# Designing a minibinder for a Nudix hydrolase domain

The target is a Nudix hydrolase domain-containing protein from the Terrabacteria group.

Target sequence: MTEIIRKLRVAAYAVIVDDDRILLSRWLGPERPRWILPGGGIDHGEDPYDAVIREVFEETGYRAEVQRLLGIQSARGPLNLDGDDLDYHRLRVLYEAKVVGGELTFEVGGSTDRAAWVPLADVPALDHVESVDAGLELYRNRPANGRPTGLG

Starting binder: QKLSFFSFEEFKEAAKEYIKENGLSPAFENMFSPIYEQLKQAAKGPKNLSEAEKKEYMKEFLKKIIRKILLH

Structure prediction before any mutation:
């Protein structure tokens, strides 16, 4: 119980922008629902490219095509999981993608409960997680090193 | 459509027990309603469960979805 367990989790997320709107999922966070980029954890042996396509379909109903790698974001913090205290490190692979098929539908029985096209201008007023801001920074600035600065 | 297979009151009881049993944050109580909606949509199992079996089903669902939420 007093031991801290280090855990690294790799996930892949998509920045999908069309007609000045971004596709977001609503994550059922522990305190309140919040909007996130579509995406999630990479399964063992799964390529991040494939993971982001799978997660976009699961959460939004759309088939996505990856356009490019935007960058990698890292976040670290405590997490209590199954009674264990974790030093939990999230490594987020962020892709630009586009919708090439499917239709908007909502995930059933998962950690997200809806998805929407949100006008980019409305995102600052939306209750969203910081990784949305990191993804949009990378999408807008396209740094050669793929590192979000957090400075806008 | 599977309306009323699990009542919200039945779900809340199981969820509070699950949170206590697993030392989870009481902040999850804010999420009981939206998680319950996910349960209603996902429940595809047998319709003739005893009260004990319903509670166990709901706790297994909670285990799965909360892990997905926390590990996201």

All structures and outcomes here are computed predictions, not laboratory measurements.

## Helix 2 and the C-terminus

Binder P34, in helix 2, only grazes target L28 and D113. Is P34L expected to bind worse than the starting design?

Prediction: No, better. Leucine packs against target L28 and P33, probably covering this nonpolar patch more fully, and it suits a helix better than proline. This candidate becomes the running best.

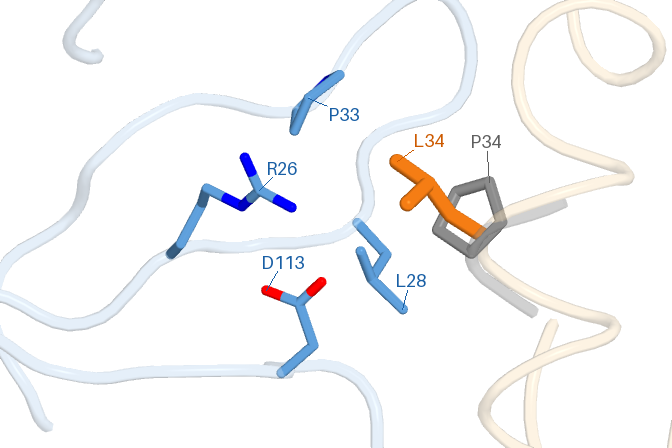
P34L near target R26, L28, P33 and D113, with the old side chain gray, the new one orange and the target's residues blue. Throughout, dashed lines are the polar contacts of just the one model drawn; some don't hold up in repeat predictions, and the text doesn't count them.

The binder's last residue, H72, rests against target Y13, W27 and I36 and hydrogen-bonds through its backbone to R90. Would H72K give stronger or weaker predicted binding?

Prediction: Stronger. Lysine gives up target Y13 but keeps the other contacts, adding a salt bridge with E59 and a hydrogen bond to the G39 backbone. Its long, positively charged side chain seems suited to reaching the acid. H72K is carried forward.

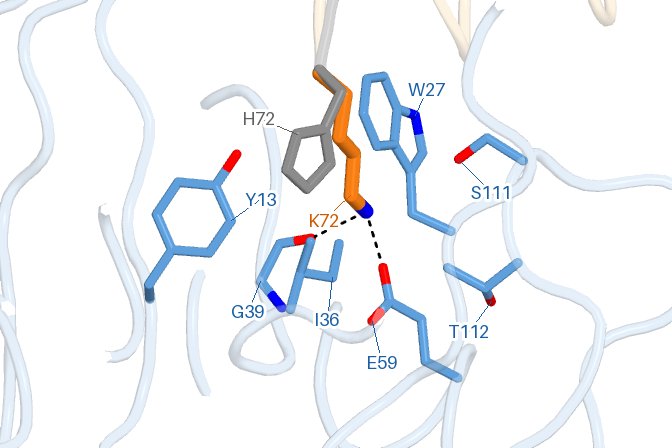
H72K among target Y13, W27, I36, G39 and E59.

Binder E29, in helix 2, has no lasting contact with the target. What does E29A do?

Prediction: No meaningful shift. Alanine makes no steady contact either, so this side chain probably matters little. E29 stays.

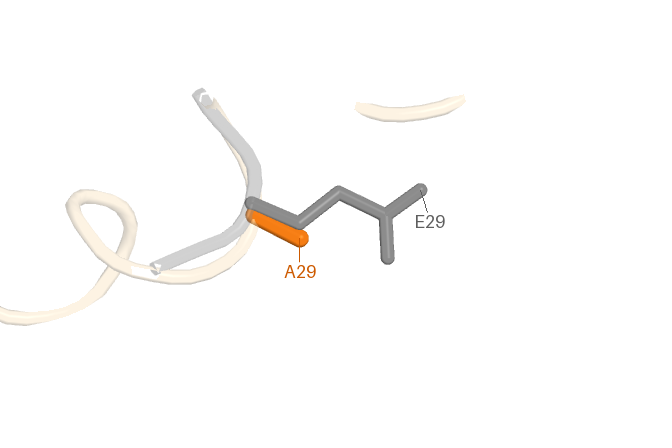
E29A, with no target residue near enough to draw.

Binder M31, also in helix 2, lies against target L28, E31, R32 and P33. Should M31I fare worse than the running best?

Prediction: No, about the same. Isoleucine touches target L28, P30 and R32, suggesting that either nonpolar side chain can cover this surface. M31 stays.

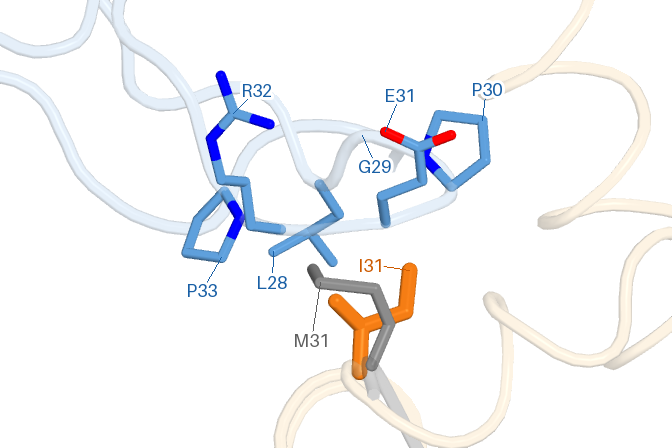
M31I beside target residues L28 through P33.

## Around binder position 70

In helix 2, binder N30 hydrogen-bonds to the target E31 backbone, and Q41 brushes E107 and V108. In helix 3, binder K63 grazes target D82, while L70 packs against L79 and L81 and bonds through its backbone to R90. Would N30H/Q41M/K63R/L70I strengthen or weaken modelled binding?

Prediction: Weaken it greatly. Binder H30, M41 and R63 have no steady contacts, and I70 keeps the packing without the bond to target R90. The lost hydrogen bonds may matter, but no single mutation can be blamed. The candidate is dropped.

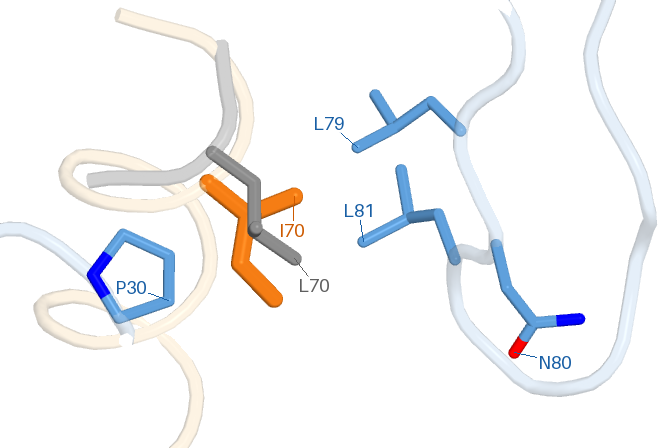
L70I near target P30, L79, N80 and L81.

What is the outcome of L70G alone, at the binder leucine that packs against target L79 and L81?

Prediction: A large reduction in binding. Glycine makes only a backbone hydrogen bond to target Y88, and binder R67 loses both its packing on L81 and its salt bridge with D82. New bonds from binder L71 and K72 do not compensate. The leucine probably anchors this end of helix 3, and it stays.

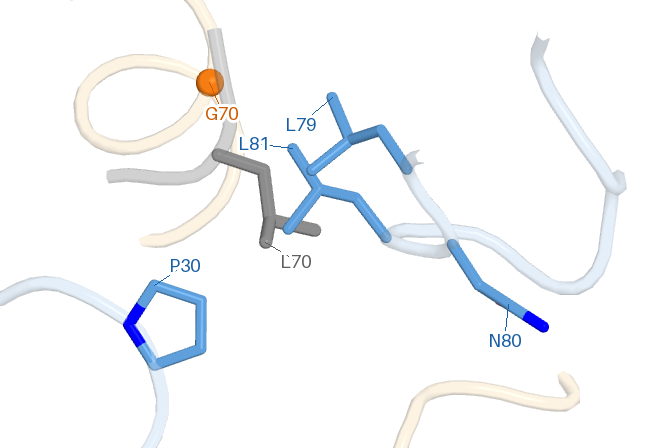
L70G near target P30, L79, N80 and L81.

## Helices 2 and 3 along the target's loops

Binder F28 packs against target P30 and shares a backbone hydrogen bond with it. Binder Q41 brushes target E107 and V108, while binder S33 and K64 make no steady contact. Is F28M/S33P/Q41L/K64R expected to bind worse than the running best?

Prediction: No, better. Binder M28 keeps the packing without the hydrogen bond, L41 settles against target V108, and R64 bonds to the target G109 backbone. Binder P33 has no steady contact, and binder L24 now reaches target N80. A better grip on the target loop around V108 is plausible, though credit cannot be divided. All four mutations are carried forward.

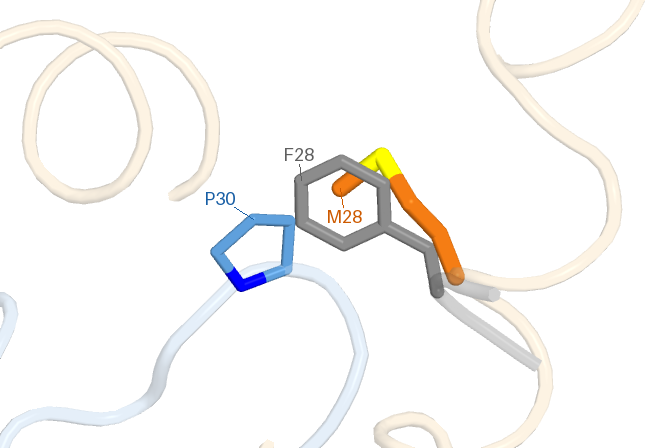
F28M beside target P30.

Binder L34 covers target L28 and P33, Q38 bonds to the G109 backbone, and L41 touches V108. Binder L71, ending helix 3, packs against target R9, L81 and Y88, with backbone bonds to R9 and Y88. Would L34D/Q38M/L41R/L71N be a stronger or weaker binder in the model?

Prediction: Much weaker. Binder D34 forms a salt bridge with target R26 but sits near the like-charged D113. Binder M38 trades its hydrogen bond for packing, R41 only skims target V108 and D113, and N71 no longer packs against L81 or Y88. Making three leucines polar probably costs nonpolar contact, but their effects cannot be separated. None of the mutations is kept.

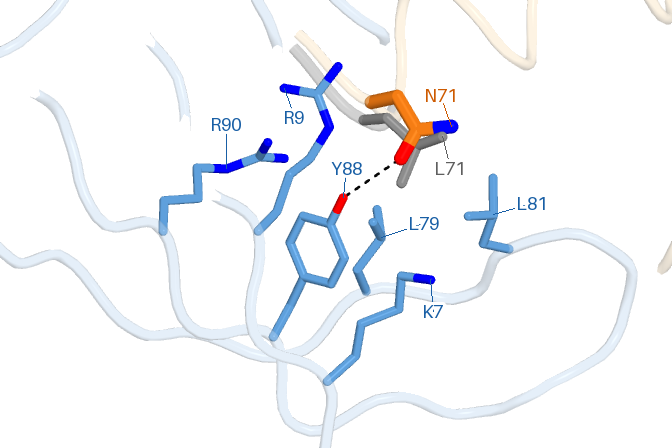
L71N among target K7, R9, L79, L81, Y88 and R90.

Binder I65, in helix 3, sits against target G110. What follows from I65F?

Prediction: A large drop in binding. The ring packs against target L28 and S111 instead, while binder L24, N30 and I69 each lose a contact. Phenylalanine may be too bulky for the close fit against glycine, shifting the binder. I65 stays.

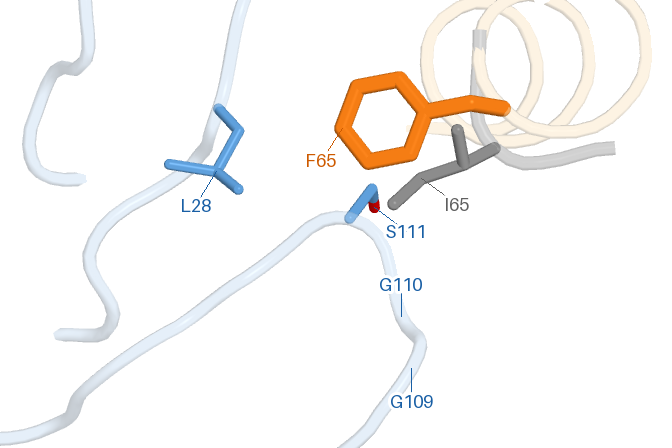
I65F near target L28, G109, G110 and S111.

Binder A42, in helix 2, just reaches target V108 and G109. Should A42E do worse than the running best?

Prediction: No, about the same. Glutamate touches the same residues just as lightly, so its charge probably stays in solvent. A42 stays.

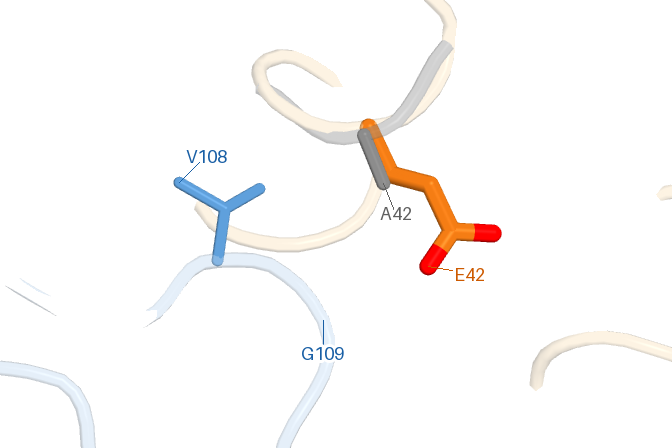
A42E beside target V108 and G109.

## The binder's connecting loop and the flanking helices

Binder L24, in the loop before helix 2, touches target N80; M28 touches P30; and R64 bonds to the G109 backbone. Binder I69, in helix 3, lies along target W27 through P30 and S111, with a backbone bond to W27. Would L24M/M28R/R64I/I69E raise or lower predicted affinity?

Prediction: Lower it sharply. Binder M24 only grazes target D82, R28 still touches P30, and I64 has no steady contact. Binder E69 keeps only the packing on target W27 and P30, and its neighbours L70 and L71 lose backbone bonds. Placing a charge on this largely nonpolar surface is a likely cause, though it is not tested alone. The running best stands.

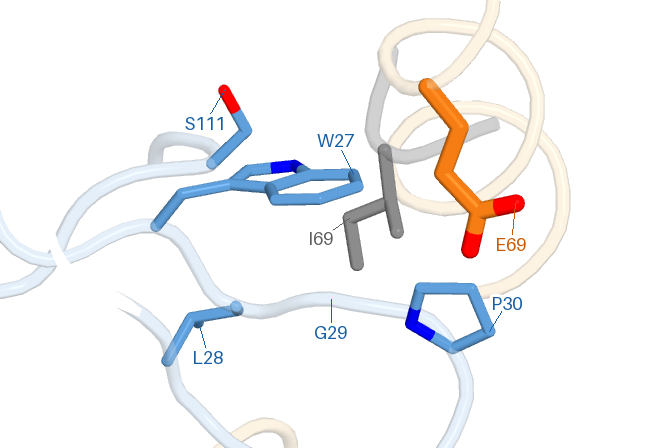
I69E near target W27, L28, G29, P30 and S111.

What is the effect of L24W, at the binder loop residue resting on target N80?

Prediction: A reduction in binding. Tryptophan finds no steady contact, and binder N30 loses its bond to target E31. The large ring may not fit where leucine does. L24 stays.

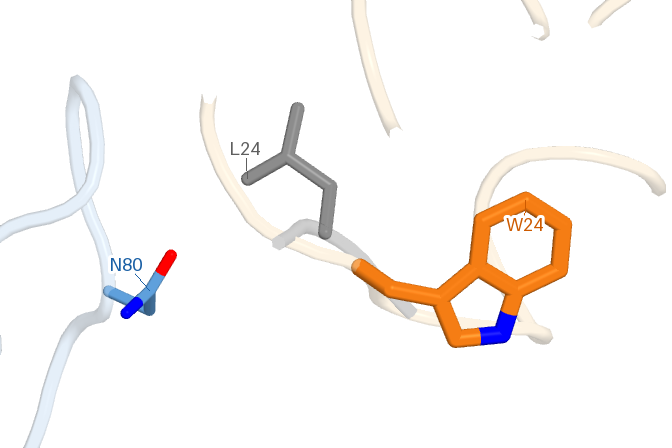
L24W beside target N80.

Binder A27, early in helix 2, packs against target E31. Is A27T expected to bind worse than the running best?

Prediction: No, about the same. Threonine lightly touches target P30 and E31, suggesting room for a slightly larger residue but little to gain. A27 stays.

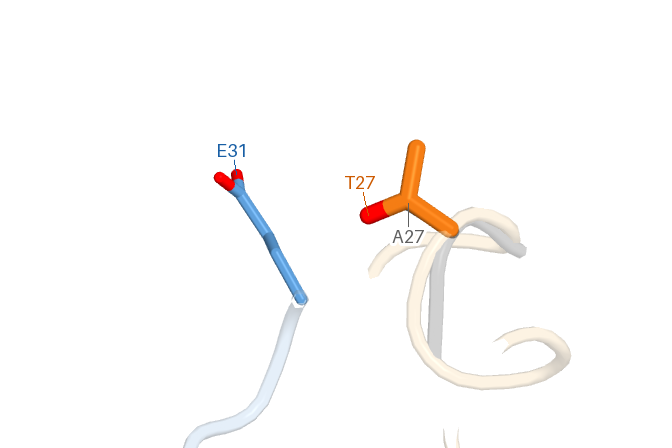
A27T beside target E31.

Binder M31 covers target L28 and P30 through P33, Q38 bonds to the G109 backbone, and L41 touches V108. Binder R67 packs against target L81 and forms a salt bridge with D82. Would M31F/Q38L/L41A/R67K make modelled binding stronger or weaker?

Prediction: Much weaker. The model cannot place this candidate reliably on the target, so there are no contacts to explain the loss. It is dropped.

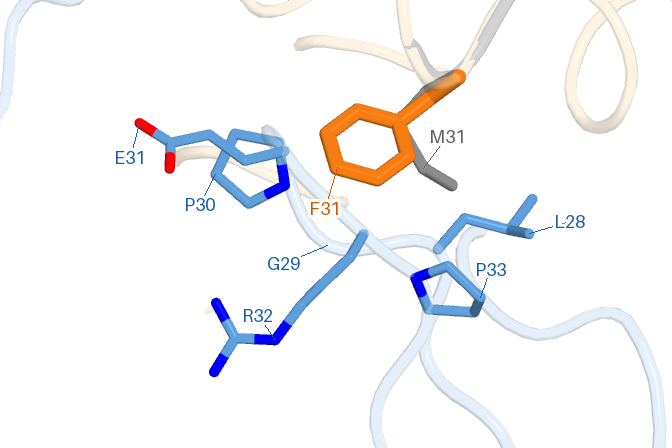
M31F, overlaid on the earlier design's pose, beside target L28 through P33.

Binder F61, in helix 3, skims target G109. What comes of F61Y?

Prediction: A reduction in binding. Tyrosine skims the same residue, while farther away binder N30 loses its bond to target E31. The local contacts do not explain the result. F61 stays.

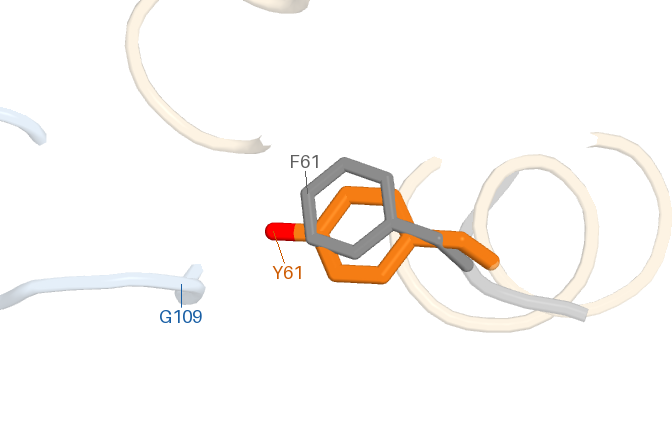
F61Y beside target G109.

Binder N22, in helix 1, brushes target N80, D82 and G83. Binder A27, L41 and I65 pack against target E31, V108 and G110, respectively. Should N22A/A27R/L41V/I65H fare worse than the running best?

Prediction: Yes, far worse. Binder R27 gains a salt bridge with target E31 and V41 still touches V108, but A22 and H65 make only glancing contacts, and L24 and N30 lose theirs. A ring at position 65 is again suspect, although this candidate does not isolate it. The mutations are discarded.

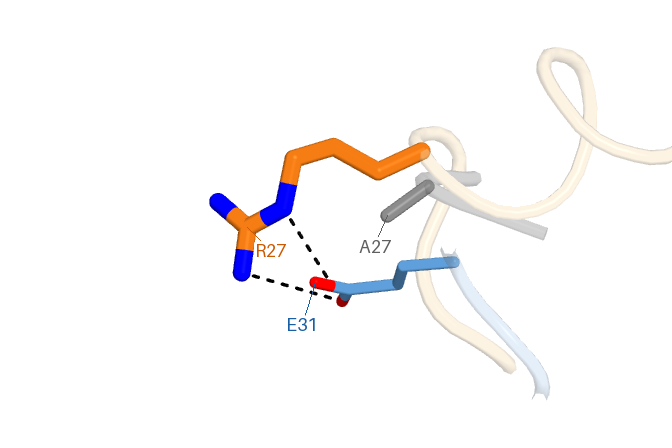
A27R beside target E31.

## The whole interface

The best design carries F28M/S33P/P34L/Q41L/K64R/H72K. It is predicted to bind far better than the starting design, with a confidently modelled interface.

Final binder: QKLSFFSFEEFKEAAKEYIKENGLSPAMENMFPLIYEQLKLAAKGPKNLSEAEKKEYMKEFLKRIIRKILLK

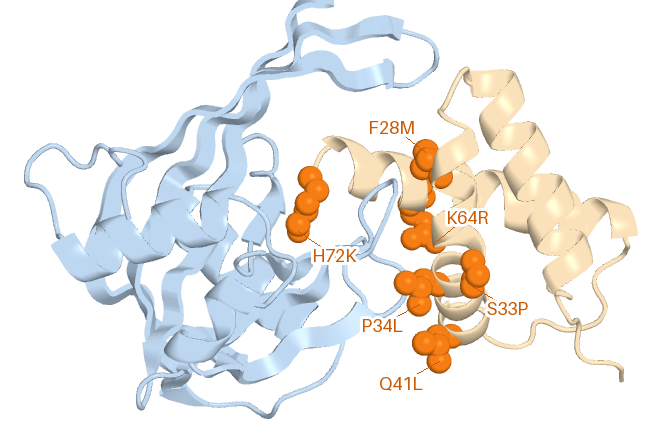
The final complex, with the target pale blue, the binder pale orange and the side chains that differ from the start as orange spheres.

At the binder's C-terminal end, the predictions favor nonpolar residues at 69 to 71: isoleucine along target W27 through P30, then leucines against L79, L81 and Y88. Their backbones bond to target W27, R90, R9 and Y88. Positive side chains flank them, with binder K72 reaching target E59 and R67 reaching D82.

Along binder helix 2, they favor leucine at 34 and methionine or isoleucine at 31, covering the target surface from L28 to P33. Binder L41 and R64 engage target V108 and G109, though their benefit is seen only within a group of mutations. Binder N30 and Q38 add hydrogen bonds to the target's backbone. Binder positions 27, 29 and 42 tolerate threonine, alanine and glutamate, respectively, without gain.

The predictions argue against removing the binder's side chain at 70, or placing phenylalanine at 65, tryptophan at 24 or tyrosine at 61. More tentatively, they disfavor polar replacements at 34, 69 and 71, where a new salt bridge or hydrogen bond may not repay the lost packing.